Client: The target is a putative pre-16S rRNA nuclease.

Target sequence: MNIKTYLGFDVGTKRTGVAIANSLTQSAKGISVVTNHKDGSTNFKGFDEIVNAHNVDLFVVGLPFDKDGKEQEMTFIAKSFGRKLTARYKIETVFIDEYLSSSDAKKQLKYNHYHPNANRGTVDKLSAELILQTWLEENL

Starting binder: MTIREQIYELEAQAKELAKRLKSQEGKVIFADFMMIFNNLMKGLIDPEDALTDLQYNVEIIRELAQ

The predicted pose of the binder on its target:
Amino acid sequence: MNIKTYLGFDVGTKRTGVAIANSLTQSAKGISVVTNHKDGSTNFKGFDEIVNAHNVDLFVVGLPFDKDGKEQEMTFIAKSFGRKLTARYKIETVFIDEYLSSSDAKKQLKYNHYHPNANRGTVDKLSAELILQTWLEENL
Amino acid sequence: MTIREQIYELEAQAKELAKRLKSQEGKVIFADFMMIFNNLMKGLIDPEDALTDLQYNVEIIRELAQ
């Protein structure tokens, strides 16, 4: 049996949302939020717990472009985060553009309608879930 | 070598490499390194937790400085 497991990531300045999916069901689910250390450094122990709990085959990292579709500081931080994932876990990382005109608008509307009173942790998990679901739909 | 000494060595390496950085990406990663380093020196967190991330940042900066 050759079912692939994927993790999706929504990288933020203070917290990173994590989602999981597999190649059989192709349905992403937000599962965790990892908060950076207070100095701003990456909390690798938080990611270790998630990665070690699953047999992960691929990382999918969202790239947050600005409203004009241009690279911004968070774009480079997200790219750096993806490089750190591969360096630490020896698992391939791919990137997906979070700024897709029609898809981004649909995600924002779906999110706002479905979770009008969501706390910040729920928002981060759902953002990672949408990132990973979009990748699945475009690549599988 | 103590963890604190390793972190100061990484700072020296990052600053030297930064002289050759030309891209916006490289400059952002160096700024991220310096932010973490400065917050760590303020005593905000255990040096062991930061060391790994600072090591990764230096290697990224080294690649971008080529």

Consultant: All structures and binding effects here are computed predictions, with no experimental measurements behind them.

Client: What happens with the binder swaps Leu44 to Glu, in a loop, and Tyr56 to Phe, in helix 3?

Consultant: This variant is more likely to bind, by the model, and becomes the working design. Phe56 keeps tyrosine's contacts with target Phe44, Lys84, Ala87 and Arg88, so the hydroxyl seems dispensable. Position 44 makes no steady contact either way, though nearby binder Asp46 gains a salt bridge to target Lys45. Neither swap can be credited alone.

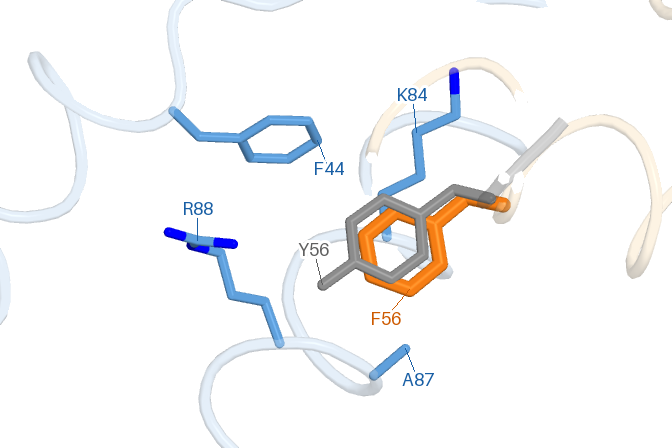
Tyr56 to Phe beside target Phe44, Lys84, Ala87 and Arg88, with the old side chain gray, the new one orange and target residues blue. Each close-up shows one of several predicted models, with close polar atoms joined by dashes; the text follows the consensus of the predictions, so the two can differ.

Client: What about Asp32 to Ser in helix 2, with Ile60 to Met and Glu63 to Leu in helix 3?

Consultant: By the model, it is far less likely to bind. Ser32 loses the contact with target Ile77, and Met60 keeps target Arg83 but leaves Ser80. Uncharged Leu63 cannot form glutamate's salt bridge to Arg83. The losses may add up.

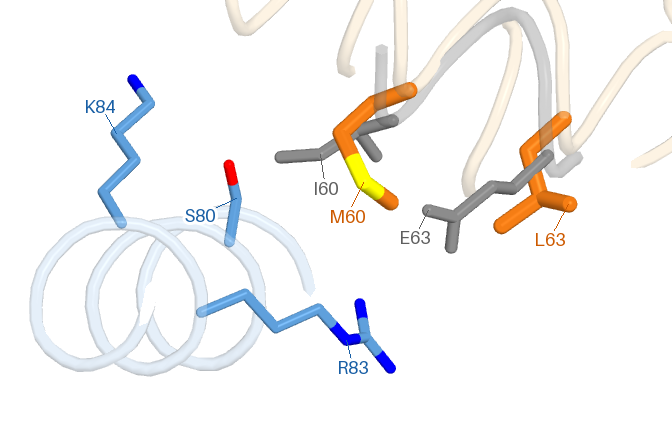
Ile60 to Met and Glu63 to Leu, near target Ser80, Arg83 and Lys84.

Client: And Glu25 to Lys in helix 2, Asp46 to Glu in the loop and Ala50 to Val in helix 3?

Consultant: Binding becomes much less likely, and the model finds no reliable placement for the binder. Glu25 rests against target Phe76, Asp46 pairs with target Lys45, and Ala50 grazes target Asp39 and Ser41. The charge reversal or either larger side chain could be responsible.

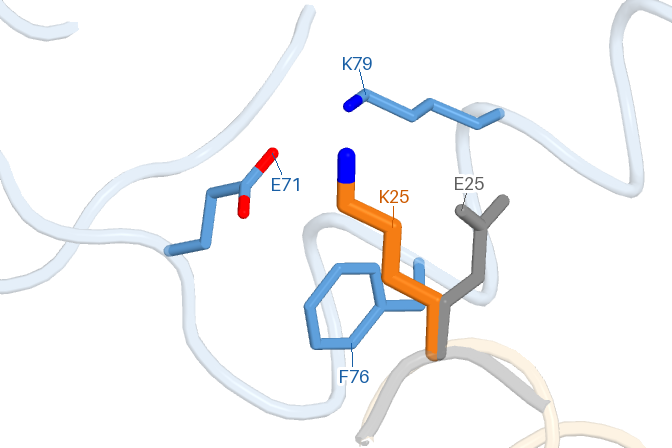
Glu25 to Lys, overlaid on the earlier design's pose, near target Glu71, Phe76 and Lys79.

Client: How does Val28 to His fare alone?

Consultant: The model makes it far less likely to bind, with no trustworthy pose. Val28, on helix 2, nestles against target Glu73, Phe76 and Ile77. A larger, polar ring probably fits this mostly greasy patch poorly.

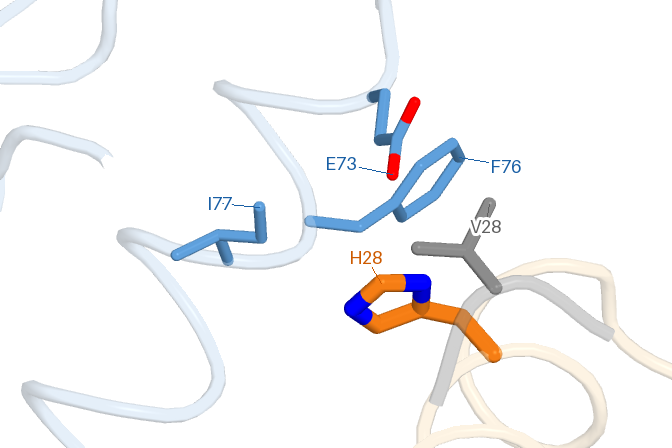
Val28 to His beside target Glu73, Phe76 and Ile77.

Client: Take Asp49 to Glu, Asn57 to Gln and Glu63 to Gln, all in helix 3.

Consultant: That variant is less likely to bind, by the model. Glu49 retains the hydrogen bond to target His37 and the salt bridge to Lys45, but loses aspartate's hydrogen bonds to the target backbone at Phe44 and Lys45. Gln57 only brushes target Lys84, where asparagine makes a hydrogen bond, and Gln63 gives up the Arg83 salt bridge. Length seems to matter alongside charge.

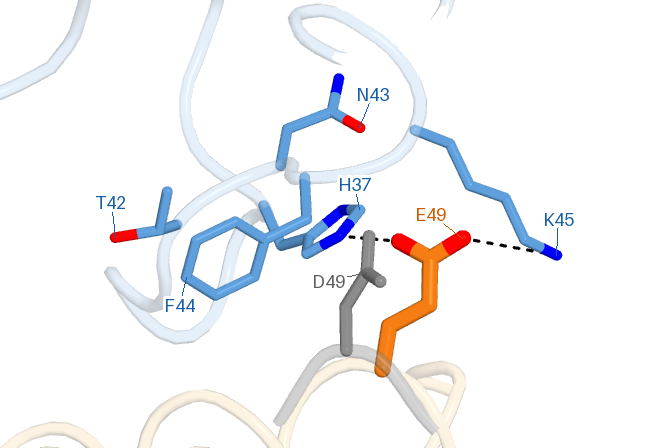
Asp49 to Glu among target His37, Thr42, Asn43, Phe44 and Lys45.

Client: What of Glu25 to Ala, Ile36 to Glu and Thr52 to Leu?

Consultant: Predicted binding is far less likely, and no pose is convincing. Ala25 offers target Phe76 little side chain. Ile36, on helix 2, lies over target Gly40 and Ser41, where an acid might be repelled by neighboring Asp39. Leu52 adds bulk where helix 3 meets target Phe44. Their effects cannot be separated.

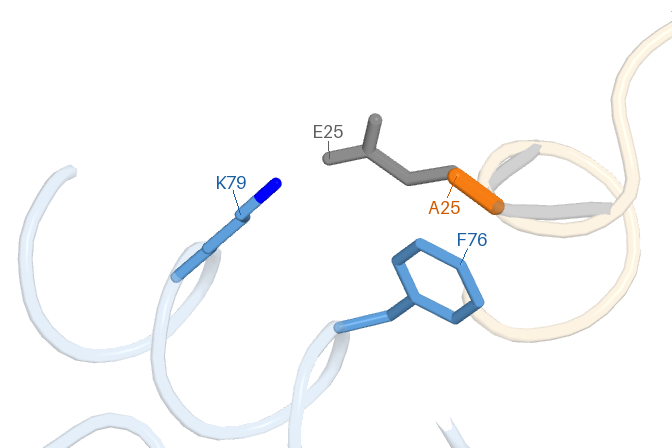
Glu25 to Ala, overlaid on the earlier design's pose, near target Phe76 and Lys79.

Client: Suppose the only swap is Glu25 to Arg.

Consultant: It is much less likely to bind, by the model, which cannot place it reliably. Arginine is long enough to lie against target Phe76 as glutamate does, so I suspect charge: target Lys79 is nearby and would suit an acid better.

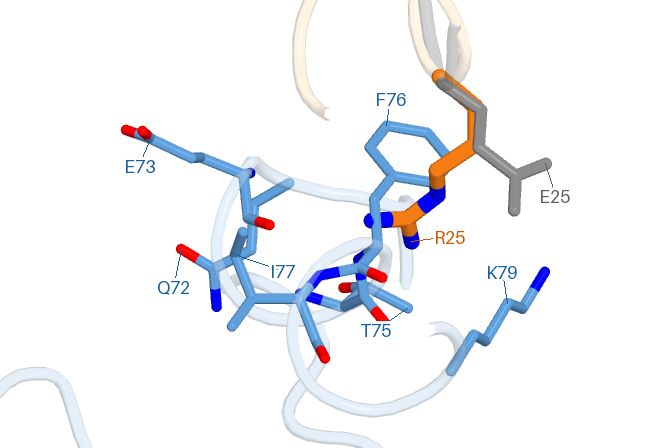
Glu25 to Arg, overlaid on the earlier design's pose, near target Glu73, Phe76, Ile77 and Lys79.

Client: How about Asp32 to Arg, Thr52 to Glu and Glu63 to Asp?

Consultant: The model rates this variant more likely to bind, and it becomes the working design. Arg32 keeps target Ile77 and reaches the target backbone at Thr13 and Gly40 with hydrogen bonds. Glu52 stays on target Phe44 and adds a salt bridge to Arg88, while Asp63 preserves the one to Arg83. The new polar links plausibly outweigh some lost packing, including binder Val28 against Ile77.

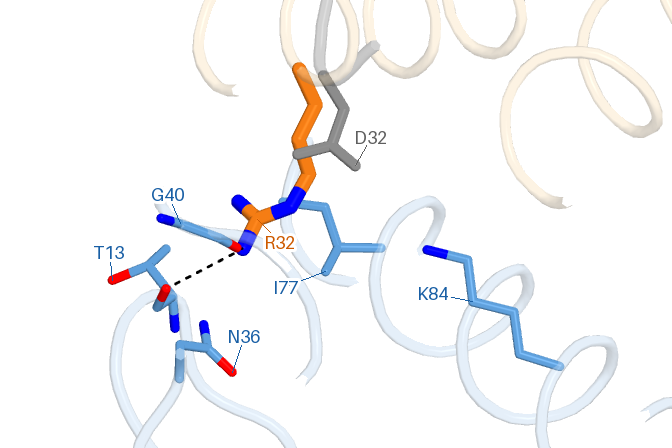
Asp32 to Arg near target Thr13, Asn36, Gly40, Ile77 and Lys84.

Client: And Glu25 to Lys, Ile36 to Asn and Asp53 to Leu?

Consultant: This one is far less likely to bind, by the model, and has no dependable pose. Asp53, on helix 3, hydrogen-bonds to the side chain and backbone of target Thr42 and pairs with Lys84; leucine can do neither. Asn36 also makes the contact with target Gly40 and Ser41 polar, and position 25 loses its acid, so the cause is unresolved.

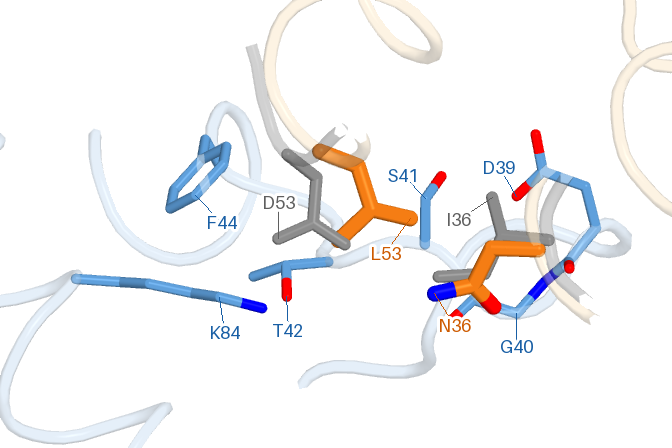
Asp53 to Leu and Ile36 to Asn, overlaid on the earlier design's pose, near target Gly40, Ser41, Thr42 and Lys84.

Client: What comes of Gln24 to Phe, Ile45 to Lys and Ile60 to Trp?

Consultant: The modelled chance of binding drops sharply, leaving no credible placement. Gln24, on helix 2, touches target Phe76, and Ile60 sits against target Ser80 and Arg83; large rings might crowd either site. Lys45 brings positive charge to a binder loop position that contacts target Lys38 and Asp39, with uncertain effect.

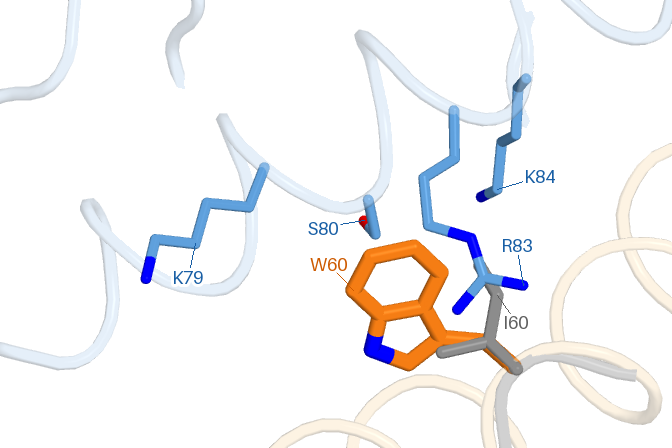
Ile60 to Trp, overlaid on the earlier design's pose, near target Lys79, Ser80, Arg83 and Lys84.

Client: And if Glu25 to Met comes with Arg32 to Asn?

Consultant: The model finds binding far less likely, with no settled pose. Methionine could cover target Phe76 but lacks the charge, and asparagine is probably too short for arginine's hydrogen bonds to target Thr13 and Gly40. Either could matter.

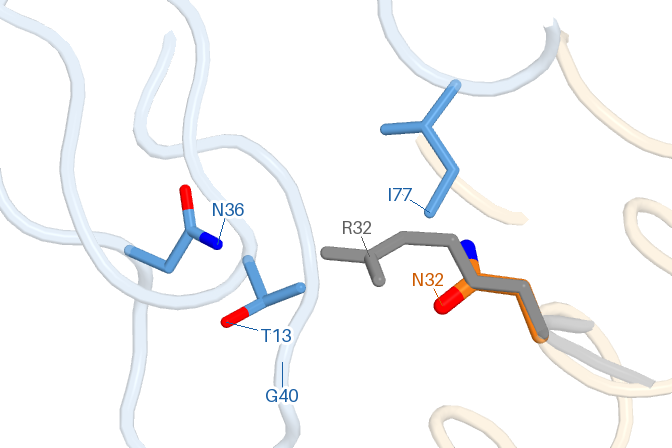
Arg32 to Asn, overlaid on the earlier design's pose, near target Thr13, Asn36, Gly40 and Ile77.

Client: What about Ile36 to Arg and Leu40 to Phe, both in helix 2?

Consultant: Together they make the design much less likely to bind, by the model, and its position is uncertain. Ile36 lies along the target loop from Asp39 to Ser41, while Leu40 just grazes Asp39. That loop may have no room for the extra bulk.

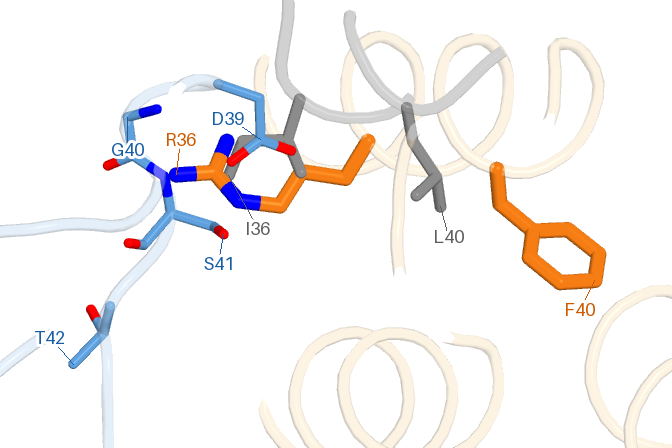
Ile36 to Arg and Leu40 to Phe beside target Asp39, Gly40, Ser41 and Thr42.

Client: How does Asn39 to Trp do alone?

Consultant: It is far less likely to bind, by the model. The binder's Asn39, on helix 2, hydrogen-bonds to the backbone of the target's Asp39. Tryptophan still touches that residue but loses the bond, and binder Ile36 loses its contact there too. A small amide apparently serves better than a broad ring.

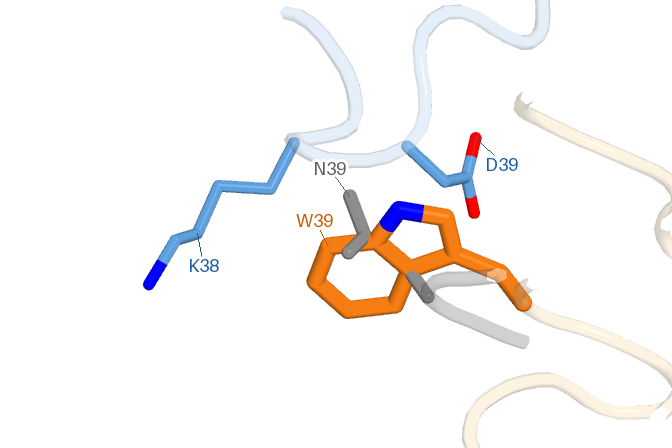
Asn39 to Trp beside target Lys38 and Asp39.

Client: Consider Gln24 to Glu, Leu40 to Ser and Glu52 to Pro.

Consultant: By the model, binding is much less likely, and no clear pose emerges. Proline removes the salt bridge to target Arg88 and may distort helix 3. Glu24 adds charge beside target Phe76, and Ser40 puts a polar group near target Asp39. Proline is a natural suspect, but is not isolated.

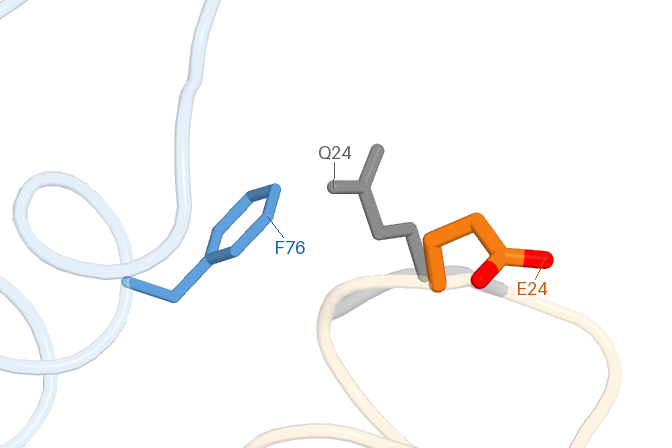
Gln24 to Glu, overlaid on the earlier design's pose, beside target Phe76.

Client: What does Leu40 to Ala do?

Consultant: It makes the design more likely to bind, by the model, so the working design takes it on. Alanine settles against target Asp39, which leucine only skims, perhaps because a small side chain lets the helix approach. The gain comes despite binder Ile36 losing Asp39 and binder Asp49 losing its salt bridge to target Lys45.

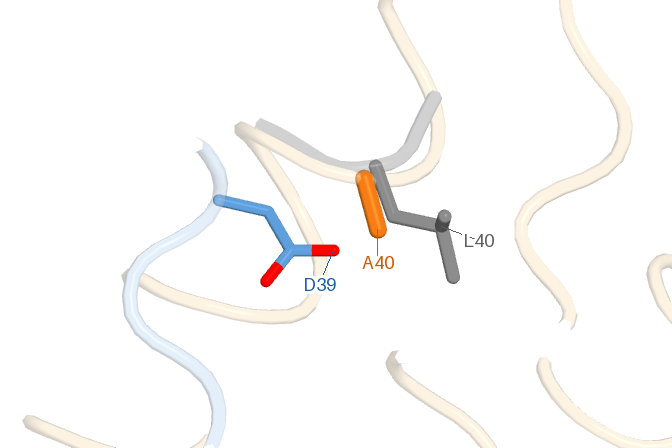
Leu40 to Ala beside target Asp39.

Client: And Val28 to Glu, Arg32 to Tyr and Phe56 to Ala?

Consultant: The model judges this variant far less likely to bind. Glu28 keeps target Phe76 but leaves Glu73, possibly through charge repulsion. Tyr32 touches target Ile77 without arginine's backbone hydrogen bonds. Ala56 retains target Lys84 but loses Phe44, Ala87 and Arg88. Any of these losses could contribute.

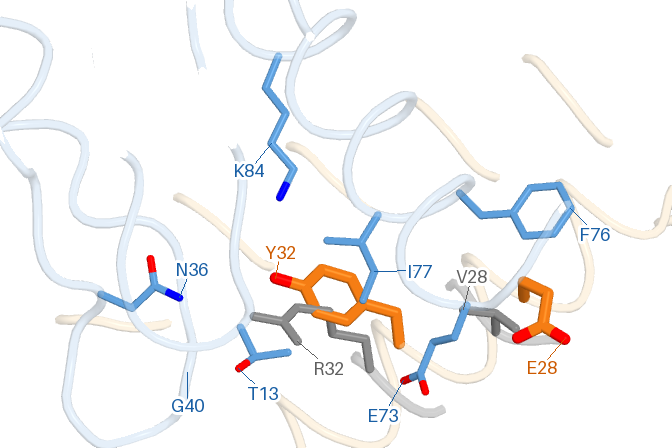
Arg32 to Tyr and Val28 to Glu near target Thr13, Gly40, Glu73, Phe76 and Ile77.

Client: What about Glu25 to Leu by itself?

Consultant: Binding is far less likely, by the model, with no reliable placement. In the current working design, Glu25 both touches target Phe76 and forms a salt bridge to Arg83. Leucine could supply only the packing. Since Lys, Arg, Ala and Met also appear here only in poorly rated variants, the negative charge seems important.

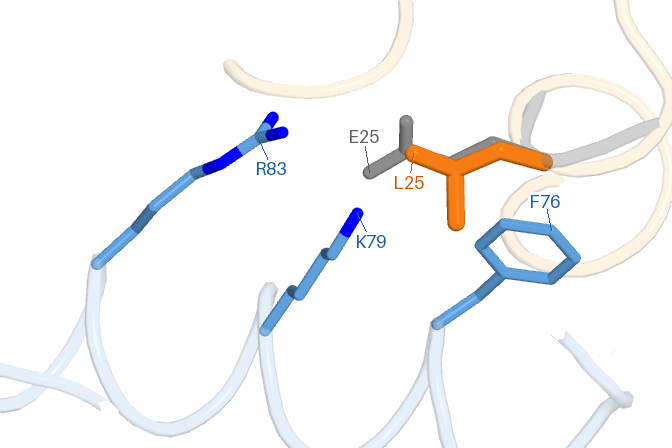
Glu25 to Leu, overlaid on the earlier design's pose, near target Phe76, Lys79 and Arg83.

Client: How about Lys42 to Arg in helix 2, Ile45 to Gly in the loop and Phe56 to Val?

Consultant: This variant is more likely to bind, by the model, and becomes the working design. Position 42 has no steady contact either way. Gly45 lightly touches target His37, Lys38 and Asp39, where isoleucine now has no steady contact, and binder Glu44 gains Lys38 and Asp39. Glycine may let the loop sit closer. Val56 keeps target Lys84 and adds Arg83 but gives up Phe44, Ala87 and Arg88, so a ring is not essential. Which swap helps is unresolved.

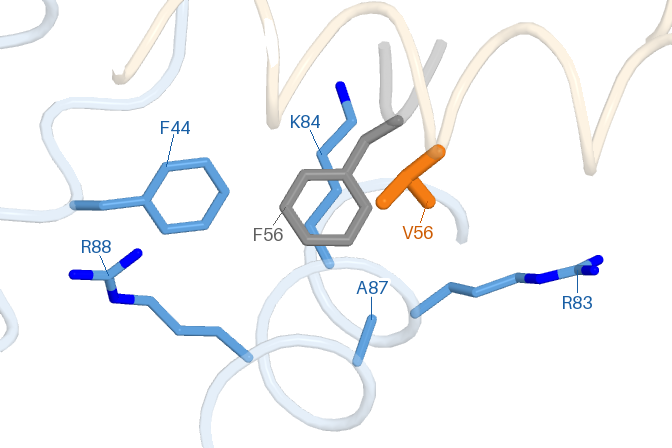
Phe56 to Val near target Phe44, Arg83, Lys84, Ala87 and Arg88.

Client: Which design is best overall?

Consultant: That last variant, which by the model is far more likely to bind than the start and has a confidently predicted interface. It carries Arg32, Ala40, Arg42, Glu44, Gly45, Glu52, Val56 and Asp63.

Final sequence: MTIREQIYELEAQAKELAKRLKSQEGKVIFARFMMIFNNAMRGEGDPEDALEDLQVNVEIIRDLAQ

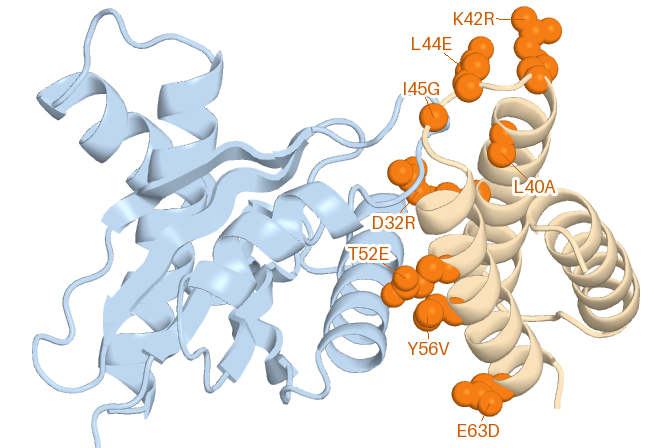
The whole final complex, with the target pale blue, the binder pale orange and side chains that differ from the start as orange spheres.

Client: So what does this target want from a binder?

Consultant: On helix 2, the predictions favor Glu25 and compact Val28 against target Phe76, and long Arg32 reaching the target backbone at Gly40. Along the target's loop around Asp39, they favor nonpolar Ile36, hydrogen-bonding Asn39 and small Ala40.

On helix 3, they favor acids facing the target's positive residues: Asp49 at Lys45, Glu52 at Arg88, Asp53 at Lys84 and an acid at 63 for Arg83. Asp49, Asp53 and Asn57 supply short-reach hydrogen bonds, while Val56 and Ile60 add nonpolar packing. Much of this rests on grouped swaps.

The clearest things to avoid, from single swaps, are losing the acid at binder position 25 and putting bulky rings at 28 or 39. More tentatively, the predictions disfavor removing helix 3's acids or crowding the target's loop.